A phenylalanine, its ring presented from a helix, was the landmark of the site studied here on a DUF433 domain-containing protein from the Patescibacteria group. The binder was an antibody Fv.

Target sequence: MKSNIVKDPDILEGTPVVLGTRIPVSRILFLFKQGYTIDEISLEYPQLSEKIVASVLEEIAENYGSKTA

Starting design: VH: QVELVQSGAEVKKPGESLKISCKGSGYDFENNPTGWVRQAPGKGLEWMGIISPKSSLKRYSPSFQGQVTISADKSISTAYLQWSSLKASDTAMYYCARRDEDYPLSSFDYWGQGTLVTVSS VL: DIALTQPASVSGSPGQSITISCTGTSSDFGGDNLVSWYQQHPGKAPKLMIYEDSKRPSGVSNRFSGSKSGNTASLTISGLQAEDEADYYCSSLGDKAPRMVFGGGTKLTVL

Modelled complex:
Amino acid sequence: MKSNIVKDPDILEGTPVVLGTRIPVSRILFLFKQGYTIDEISLEYPQLSEKIVASVLEEIAENYGSKTA
Amino acid sequence: QVELVQSGAEVKKPGESLKISCKGSGYDFENNPTGWVRQAPGKGLEWMGIISPKSSLKRYSPSFQGQVTISADKSISTAYLQWSSLKASDTAMYYCARRDEDYPLSSFDYWGQGTLVTVSS
Amino acid sequence: DIALTQPASVSGSPGQSITISCTGTSSDFGGDNLVSWYQQHPGKAPKLMIYEDSKRPSGVSNRFSGSKSGNTASLTISGLQAEDEADYYCSSLGDKAPRMVFGGGTKLTVL
Repeated sequence: MKSNIVKDPDILEGTPVVLGTRIPVSRILFLFKQGYTIDEISLEYPQLSEKIVASVLEEIAENYGSKTA
Repeated sequence: QVELVQSGAEVKKPGESLKISCKGSGYDFENNPTGWVRQAPGKGLEWMGIISPKSSLKRYSPSFQGQVTISADKSISTAYLQWSSLKASDTAMYYCARRDEDYPLSSFDYWGQGTLVTVSS
Repeated sequence: DIALTQPASVSGSPGQSITISCTGTSSDFGGDNLVSWYQQHPGKAPKLMIYEDSKRPSGVSNRFSGSKSGNTASLTISGLQAEDEADYYCSSLGDKAPRMVFGGGTKLTVL
């Protein structure tokens, strides 16, 4: 499955961003922590559809899941 | 070259309707949400709400929910603030302001010149 | 909900440094909210001076600096000039509704 999170040294010095944008993933997490819903995050960042915001959050949750195998 | 130009001052009577406008130019209006801010005479700034023209998603401050309607027409890069029935307490300066897609939240980097609305009996 | 408290007024003399405070009432203010500061001259629209607590937009003088410690954000103006006389507002994200909130404003007088 293709990731919507990208690290590119030429974009914010390799800070993780949403694919095709300069929007840091950390900003999405910040809003989510502040209690913003997916549609409210998409309101603040119109380049990010609700589906993309959901996908980014899901990818983060999967990456922090246990990989004890 | 980023510019927000608001419609002219309005003098109205209580009970009348009003729709004021904010036209953005020199930037990607569709991808930069537009907010509305009220300033009653001699008072501070009050955030009223915000709209994404791309999705038409909007949010209001609780103080303004049900009191005004925020809308946008992205085909002409214009946001609107609208009252169905004005009250004398609606007398204020009204600013529109944009968020840049690259700027952090809670900031408005460019503002319109303001629209003075005077509601008197 | 975050309420932002600012002093009603501050004053200073030309060449001095002054600090305007903005104190949040929510425990979340001290860690996670991003504070912006706006300058407003009489009859003019507000102008963004500081965003993300301490960053300056292009074209804003480095005499303006922002900081935040605990529940208090601060705008410091060094080398005070007559044209700095204006109203100053802080703003932050709301932690519920509304999603944005302004402080009550501070009138700066340059004596």

All structures and outcomes were predicted rather than measured, so real binding may differ. Numbering ran sequentially along each chain, and residues without a VH or VL label belong to the target.

Initially, VL met that ring, Phe30, while VH covered Leu43, Glu44 and Pro46. Each design was compared with the baseline, the best sequence up to that point.

## Design 1: VH 32 and VL 34

VH p.Asn32His + VL p.Leu34Phe was predicted to be worse than the starting baseline. VH Asn32 had no stable contact, whereas VL Leu34 lay against Phe30. A second ring may have crowded the first, but the variant could not be placed reliably on the target.

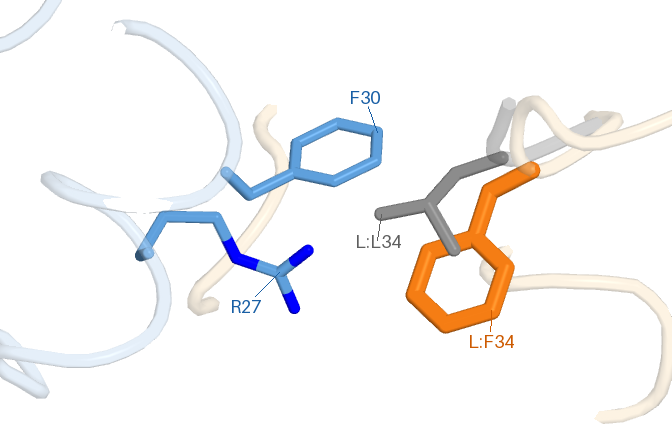
VL p.Leu34Phe is overlaid on the earlier pose, with the old side chain gray, the new one orange, and target Arg27 and Phe30 blue. Here and below, any dashes link polar atoms that lie close in one sampled model; the discussion ignores those that don't recur across predictions.

## Design 2: VH 57 and VL 99

VH p.Leu57Lys + VL p.Arg99Phe was flagged in the predictions as probably looser than the baseline. VH Leu57 had touched Asp39 and Leu43, and VL Arg99 had leaned on Tyr36 while pairing with Glu40. Phenylalanine could not supply that salt bridge, a plausible cost, although no dependable complex emerged.

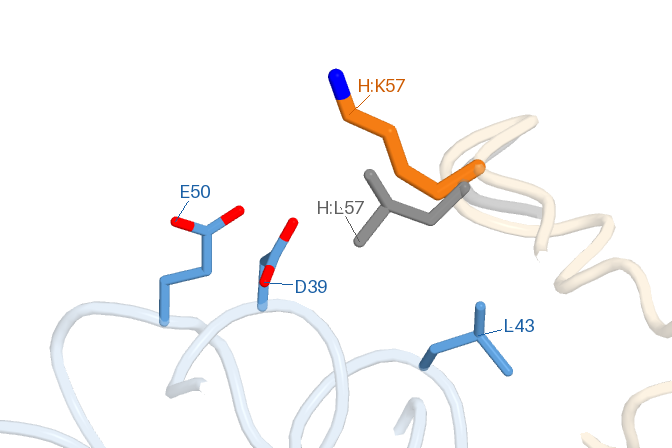
VH p.Leu57Lys is overlaid on the earlier pose near target Asp39 and Leu43.

## Design 3: VH 101 and VL 32

Modeling suggested that, upon VH p.Glu101Lys + VL p.Asp32Thr, the binder lost affinity. VH Glu101 had contacted Gln47, and VL Asp32 had met Phe30 and formed a salt bridge with Lys33. The new pose was uncertain, but removing two acids may have spoiled the charge match.

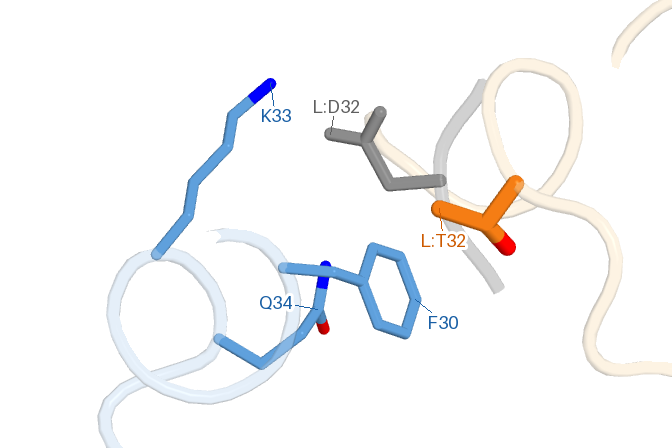
VL p.Asp32Thr is overlaid on the earlier pose near target Phe30 and Lys33.

## Design 4: VH 31 and VL 34

With VH p.Asn31Arg + VL p.Leu34Ile applied, predicted binding was reduced. VH Asn31 had only grazed Pro46 and Gln47. Arginine added bulk and charge there, while isoleucine shifted the branch point of a side chain facing Phe30. Without a trustworthy pose, neither could be singled out.

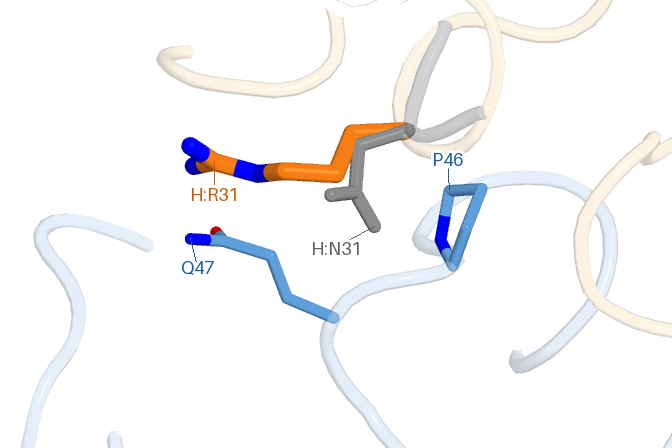
VH p.Asn31Arg is overlaid on the earlier pose near target Pro46 and Gln47.

## Design 5: VH 54 and VL 32

Against the baseline, VH p.Lys54Ser + VL p.Asp32Gly was computed to be worse. VH Lys54 had rested on Pro46, and VL Asp32 on Phe30 and Lys33. Trimming both presumably sacrificed packing and a salt bridge, though the new arrangement was unresolved.

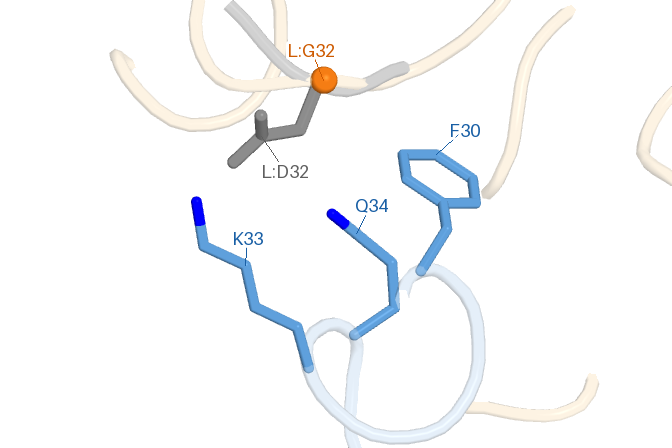
VL p.Asp32Gly is overlaid on the earlier pose near target Phe30 and Lys33.

## Design 6: VL 34 and VL 99

The predictions flagged VL p.Leu34Glu + VL p.Arg99Trp as probably looser. The first substitution put an acid where leucine had covered Phe30, and the second removed a positive partner of Glu40. Either could have hurt, and no reliable pose separated them.

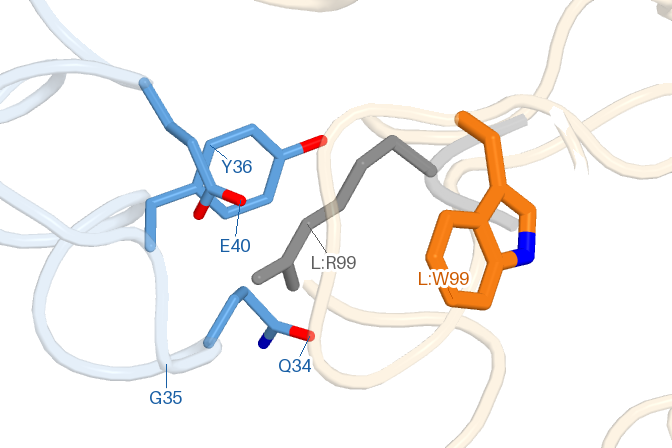
VL p.Arg99Trp is overlaid on the earlier pose near target Tyr36 and Glu40.

## Design 7: VH 33 and VL 95

Upon VH p.Pro33Val + VL p.Asp95Val, modeling suggested a gain in affinity. VH Val33 kept the proline's contacts with Glu44 and Pro46 and also reached Leu43, a natural partner for a branched hydrocarbon. VL Asp95 had brushed Gln34, and its replacement made no lasting contact.

Nearby, VH Arg99 traded packing against Glu44 for a hydrogen bond to its backbone, VH Ser52 reached Pro46, and VH Glu101 reached Ile23, although VH Arg59 lost its bridge to Asp39. Both substitutions were carried forward, their contributions unseparated.

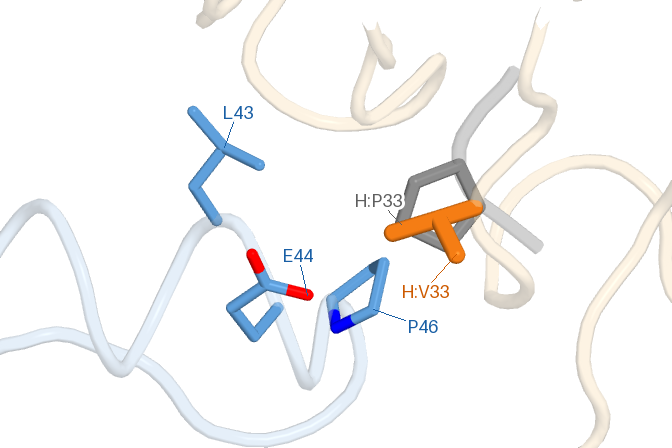
VH p.Pro33Val is shown with target Leu43, Glu44 and Pro46.

## Design 8: VH 59 and VL 93

With VH p.Arg59His + VL p.Leu93Tyr applied, binding was expected to fall sharply. VH Arg59 had paired with Glu40, and VL Leu93 had touched Phe30. Histidine, shorter and mostly neutral, probably could not sustain the salt bridge, and tyrosine may have been too large. The variant found no convincing pose.

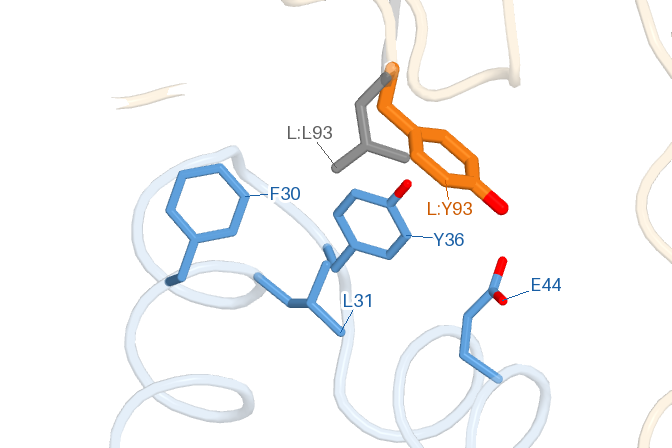
VL p.Leu93Tyr is overlaid on the earlier pose near target Phe30, Leu31 and Tyr36.

## Design 9: VH 104 and VL 99

VH p.Pro104Ser + VL p.Arg99His came out worse than the baseline in the predictions. VH Ser104 only skimmed Arg27, against which proline had packed. VL His99 held neither Tyr36 nor Glu40, and VH Leu105 also lost Tyr36. Like phenylalanine and tryptophan before it, histidine lacked the arginine's full charge, suggesting that Glu40 favored a positive neighbor.

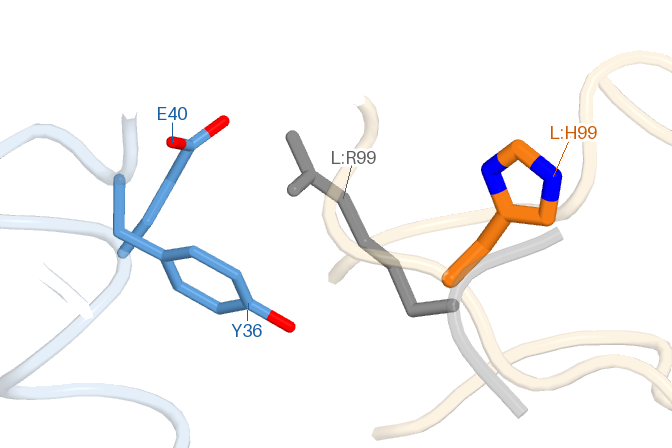
VL p.Arg99His is shown with target Tyr36 and Glu40.

## Design 10: VH 31 and VL 98

VH p.Asn31Asp + VL p.Pro98Lys was flagged by modeling as probably tighter. VH Asp31 retained the contact with Gln47. Where proline had made no stable contact, VL Lys98 lay against Tyr36 and formed a salt bridge with Glu40, its hydrocarbon stem and charged tip suiting a ring beside an acid.

VH Arg59 switched its bridge from Glu40 to Glu44 and touched Leu43, and VL Val95 reached Gln34. VH Lys54 and VH Asp102 lost packing against Pro46 and Arg22, respectively. Both substitutions joined the baseline.

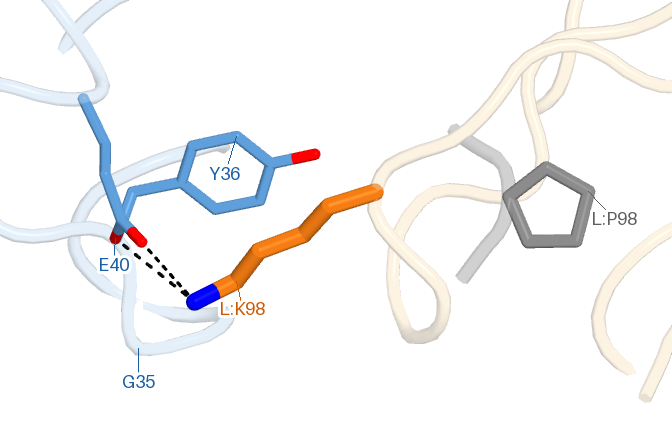
VL p.Pro98Lys is shown with target Gly35, Tyr36 and Glu40, the old binder overlaid on the new pose.

## Design 11: VH 52 and VL 32

Modeling suggested that, upon VH p.Ser52Arg + VL p.Asp32Arg, the binder lost much of its affinity. Small VH Ser52 had fitted against Leu43 and Pro46, and VL Asp32 against Phe30. Long, charged arginines may have suited these nonpolar spots poorly, but their placement remained uncertain.

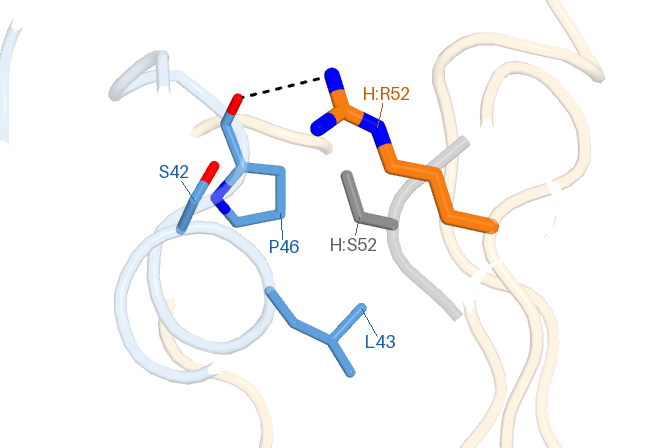
VH p.Ser52Arg is shown with target Ser42, Leu43 and Pro46.

## Design 12: VH 52 and VH 59

With VH p.Ser52Trp + VH p.Arg59Lys applied, predicted binding was greatly reduced. VH Trp52 kept Pro46 but met Gln47 in place of Leu43. VH Lys59 preserved the Glu44 bridge yet also lost Leu43, as did VH Ile50.

VH Val33 let go of Glu44, and VH Asp31 of Gln47. The bulky ring may have displaced its neighbors, and new packing against Arg22 and Arg27 did not compensate.

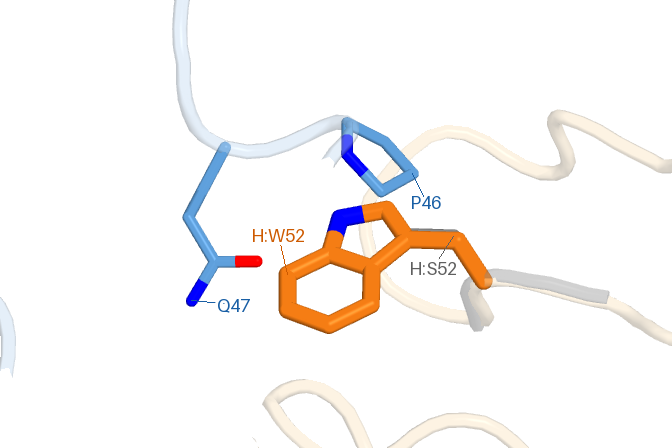
VH p.Ser52Trp is shown with target Pro46 and Gln47, the old binder overlaid on the new pose.

## Design 13: VH 32 and VL 95

VH p.Asn32Glu + VL p.Val95Leu was computed to be roughly equivalent to the baseline. Either residue at VH 32 merely grazed Pro46. VL Leu95 kept the valine's packing against Phe30 and Gln34 but lost a backbone hydrogen bond to Tyr36. Both positions seemed tolerant, and the baseline stayed unchanged.

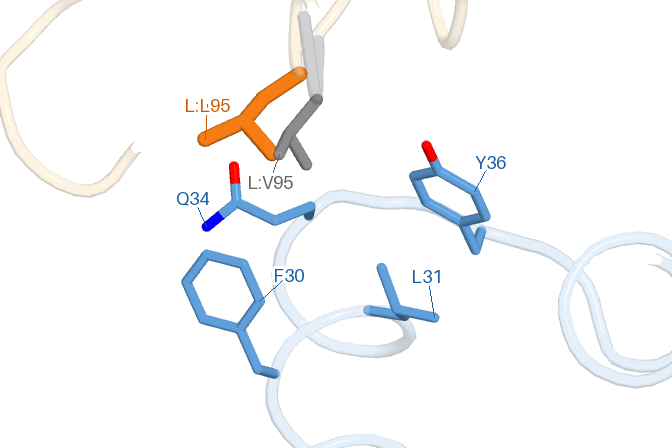
VL p.Val95Leu is shown with target Phe30, Gln34 and Tyr36.

## Design 14: VH 50 and VL 98

The predictions flagged VH p.Ile50Leu + VL p.Lys98Asn as probably much looser. VH Ile50 had contacted Leu43, and VL Lys98 had engaged Tyr36 and Glu40. Asparagine lacked the lysine's reach and charge, a likely cost, but with no settled pose the reshaping at VH 50 could not be excluded.

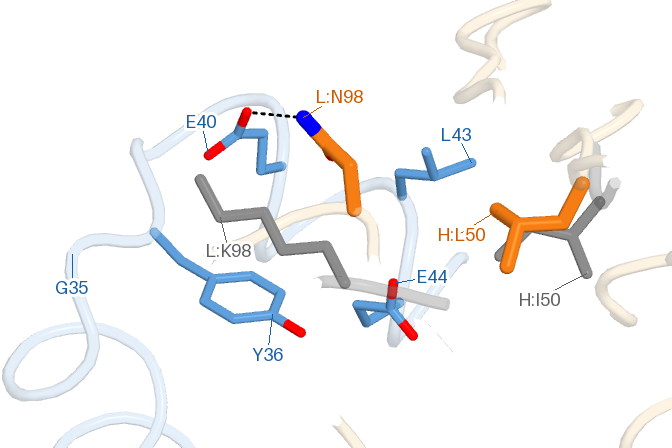
VH p.Ile50Leu + VL p.Lys98Asn is shown with target Tyr36, Glu40, Leu43 and Glu44.

## Design 15: VH 50 and VH 102

Upon VH p.Ile50Asn + VH p.Asp102Gln, the binder roughly retained its modeled affinity. VH 50 exchanged packing against Leu43 for a hydrogen bond to Glu44, and VH 102 exchanged its Arg22 salt bridge for a backbone hydrogen bond to Arg27. Elsewhere, contacts gained at Thr21, Arg27 and Pro46 may have balanced losses at Gln34 and Leu43. Neither substitution was kept.

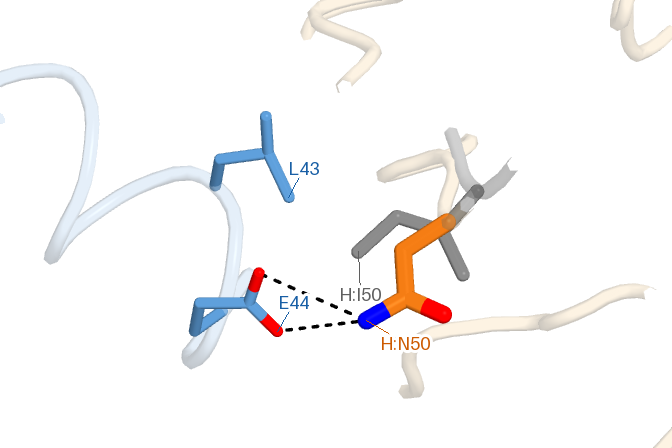
VH p.Ile50Asn is shown with target Leu43 and Glu44.

## Design 16: VH 52 and VH 104

With VH p.Ser52Leu + VH p.Pro104Phe applied, binding was expected to be far weaker. VH Pro104 had no persistent contact in this baseline, whereas VH Ser52 sat against Leu43 and Pro46. No reliable pose emerged. After arginine and tryptophan, leucine again suggested limited room at VH 52, although none was tested alone.

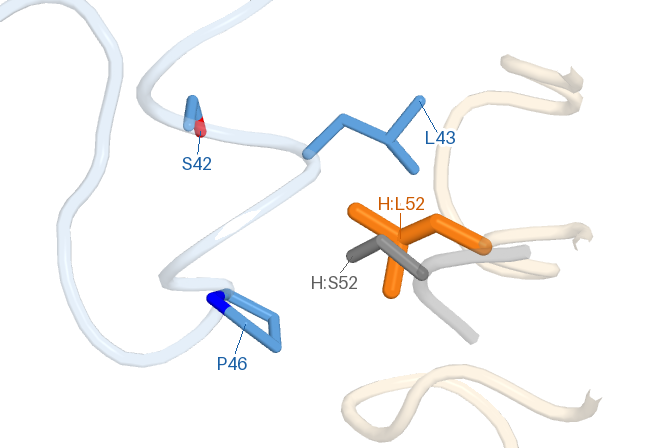
VH p.Ser52Leu is shown with target Ser42, Leu43 and Pro46.

## Design 17: VH 57 and VH 58

VH p.Leu57Lys + VH p.Lys58Thr was predicted to be better than the baseline, and both were kept. VH Lys57 preserved the leucine's packing against Asp39 and Leu43 and added a salt bridge to Asp39. VH 58 only brushed Leu43 before and after, while VH Lys54 regained Pro46.

The same VH Lys57 had appeared in the poorer design 2, with another partner and background. A pair's outcome was therefore no verdict on each member.

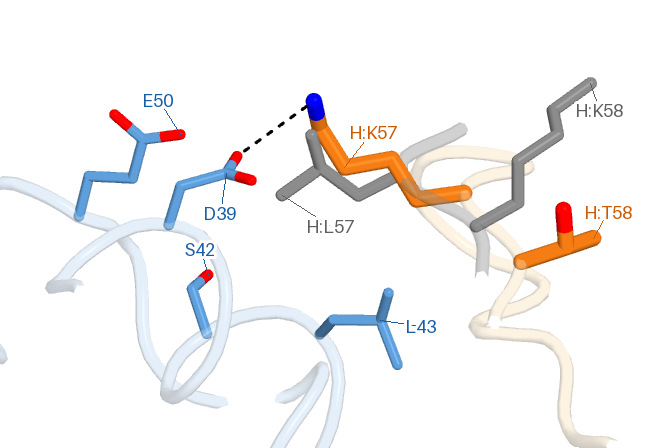
VH p.Leu57Lys + VH p.Lys58Thr is shown with target Asp39 and Leu43.

## What the predictions favored

Design 17 was the best overall, predicted to be far better than the start, with a confidently modeled interface. It carried p.Asn31Asp + p.Pro33Val + p.Leu57Lys + p.Lys58Thr in VH and p.Asp95Val + p.Pro98Lys in VL.

Final design: VH: QVELVQSGAEVKKPGESLKISCKGSGYDFEDNVTGWVRQAPGKGLEWMGIISPKSSKTRYSPSFQGQVTISADKSISTAYLQWSSLKASDTAMYYCARRDEDYPLSSFDYWGQGTLVTVSS VL: DIALTQPASVSGSPGQSITISCTGTSSDFGGDNLVSWYQQHPGKAPKLMIYEDSKRPSGVSNRFSGSKSGNTASLTISGLQAEDEADYYCSSLGVKAKRMVFGGGTKLTVL

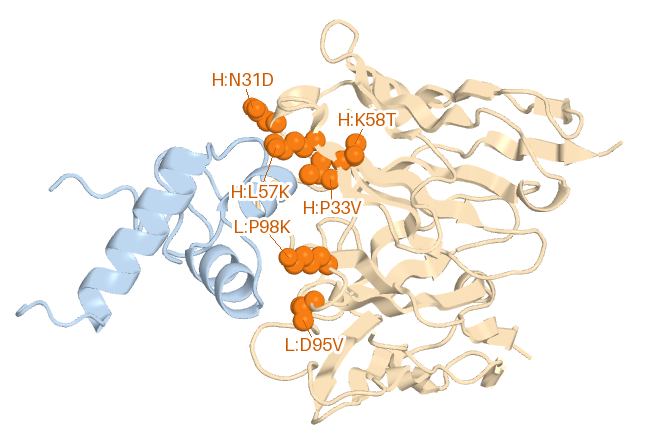
The final complex is shown with the target pale blue, the binder pale orange, and side chains that differ from the start as orange spheres.

The predictions favored long, positive side chains facing the target's acids: VH Lys57 at Asp39, VL Lys98 at Glu40, and VH Arg59 and VH Arg99 at Glu44. The target's basic side took acids, with VH Asp102 at Arg22 and VL Glu52 at Arg27, while VH Glu101 hydrogen-bonded to Gln47 and the Arg22 backbone.

Around Leu43 and Pro46, they favored compact residues, VH Val33 and VH Ser52. Aliphatic side chains covered the aromatic patch, with VL Val95 at Phe30 and VH Leu105 at Leu31, Tyr36 and Tyr45.

Although every substitution came paired, the predictions argued against enlarging VH 52, replacing the starting partners of Phe30 at VL 32, VL 34 and VL 93, or withdrawing positive charge from around Glu40.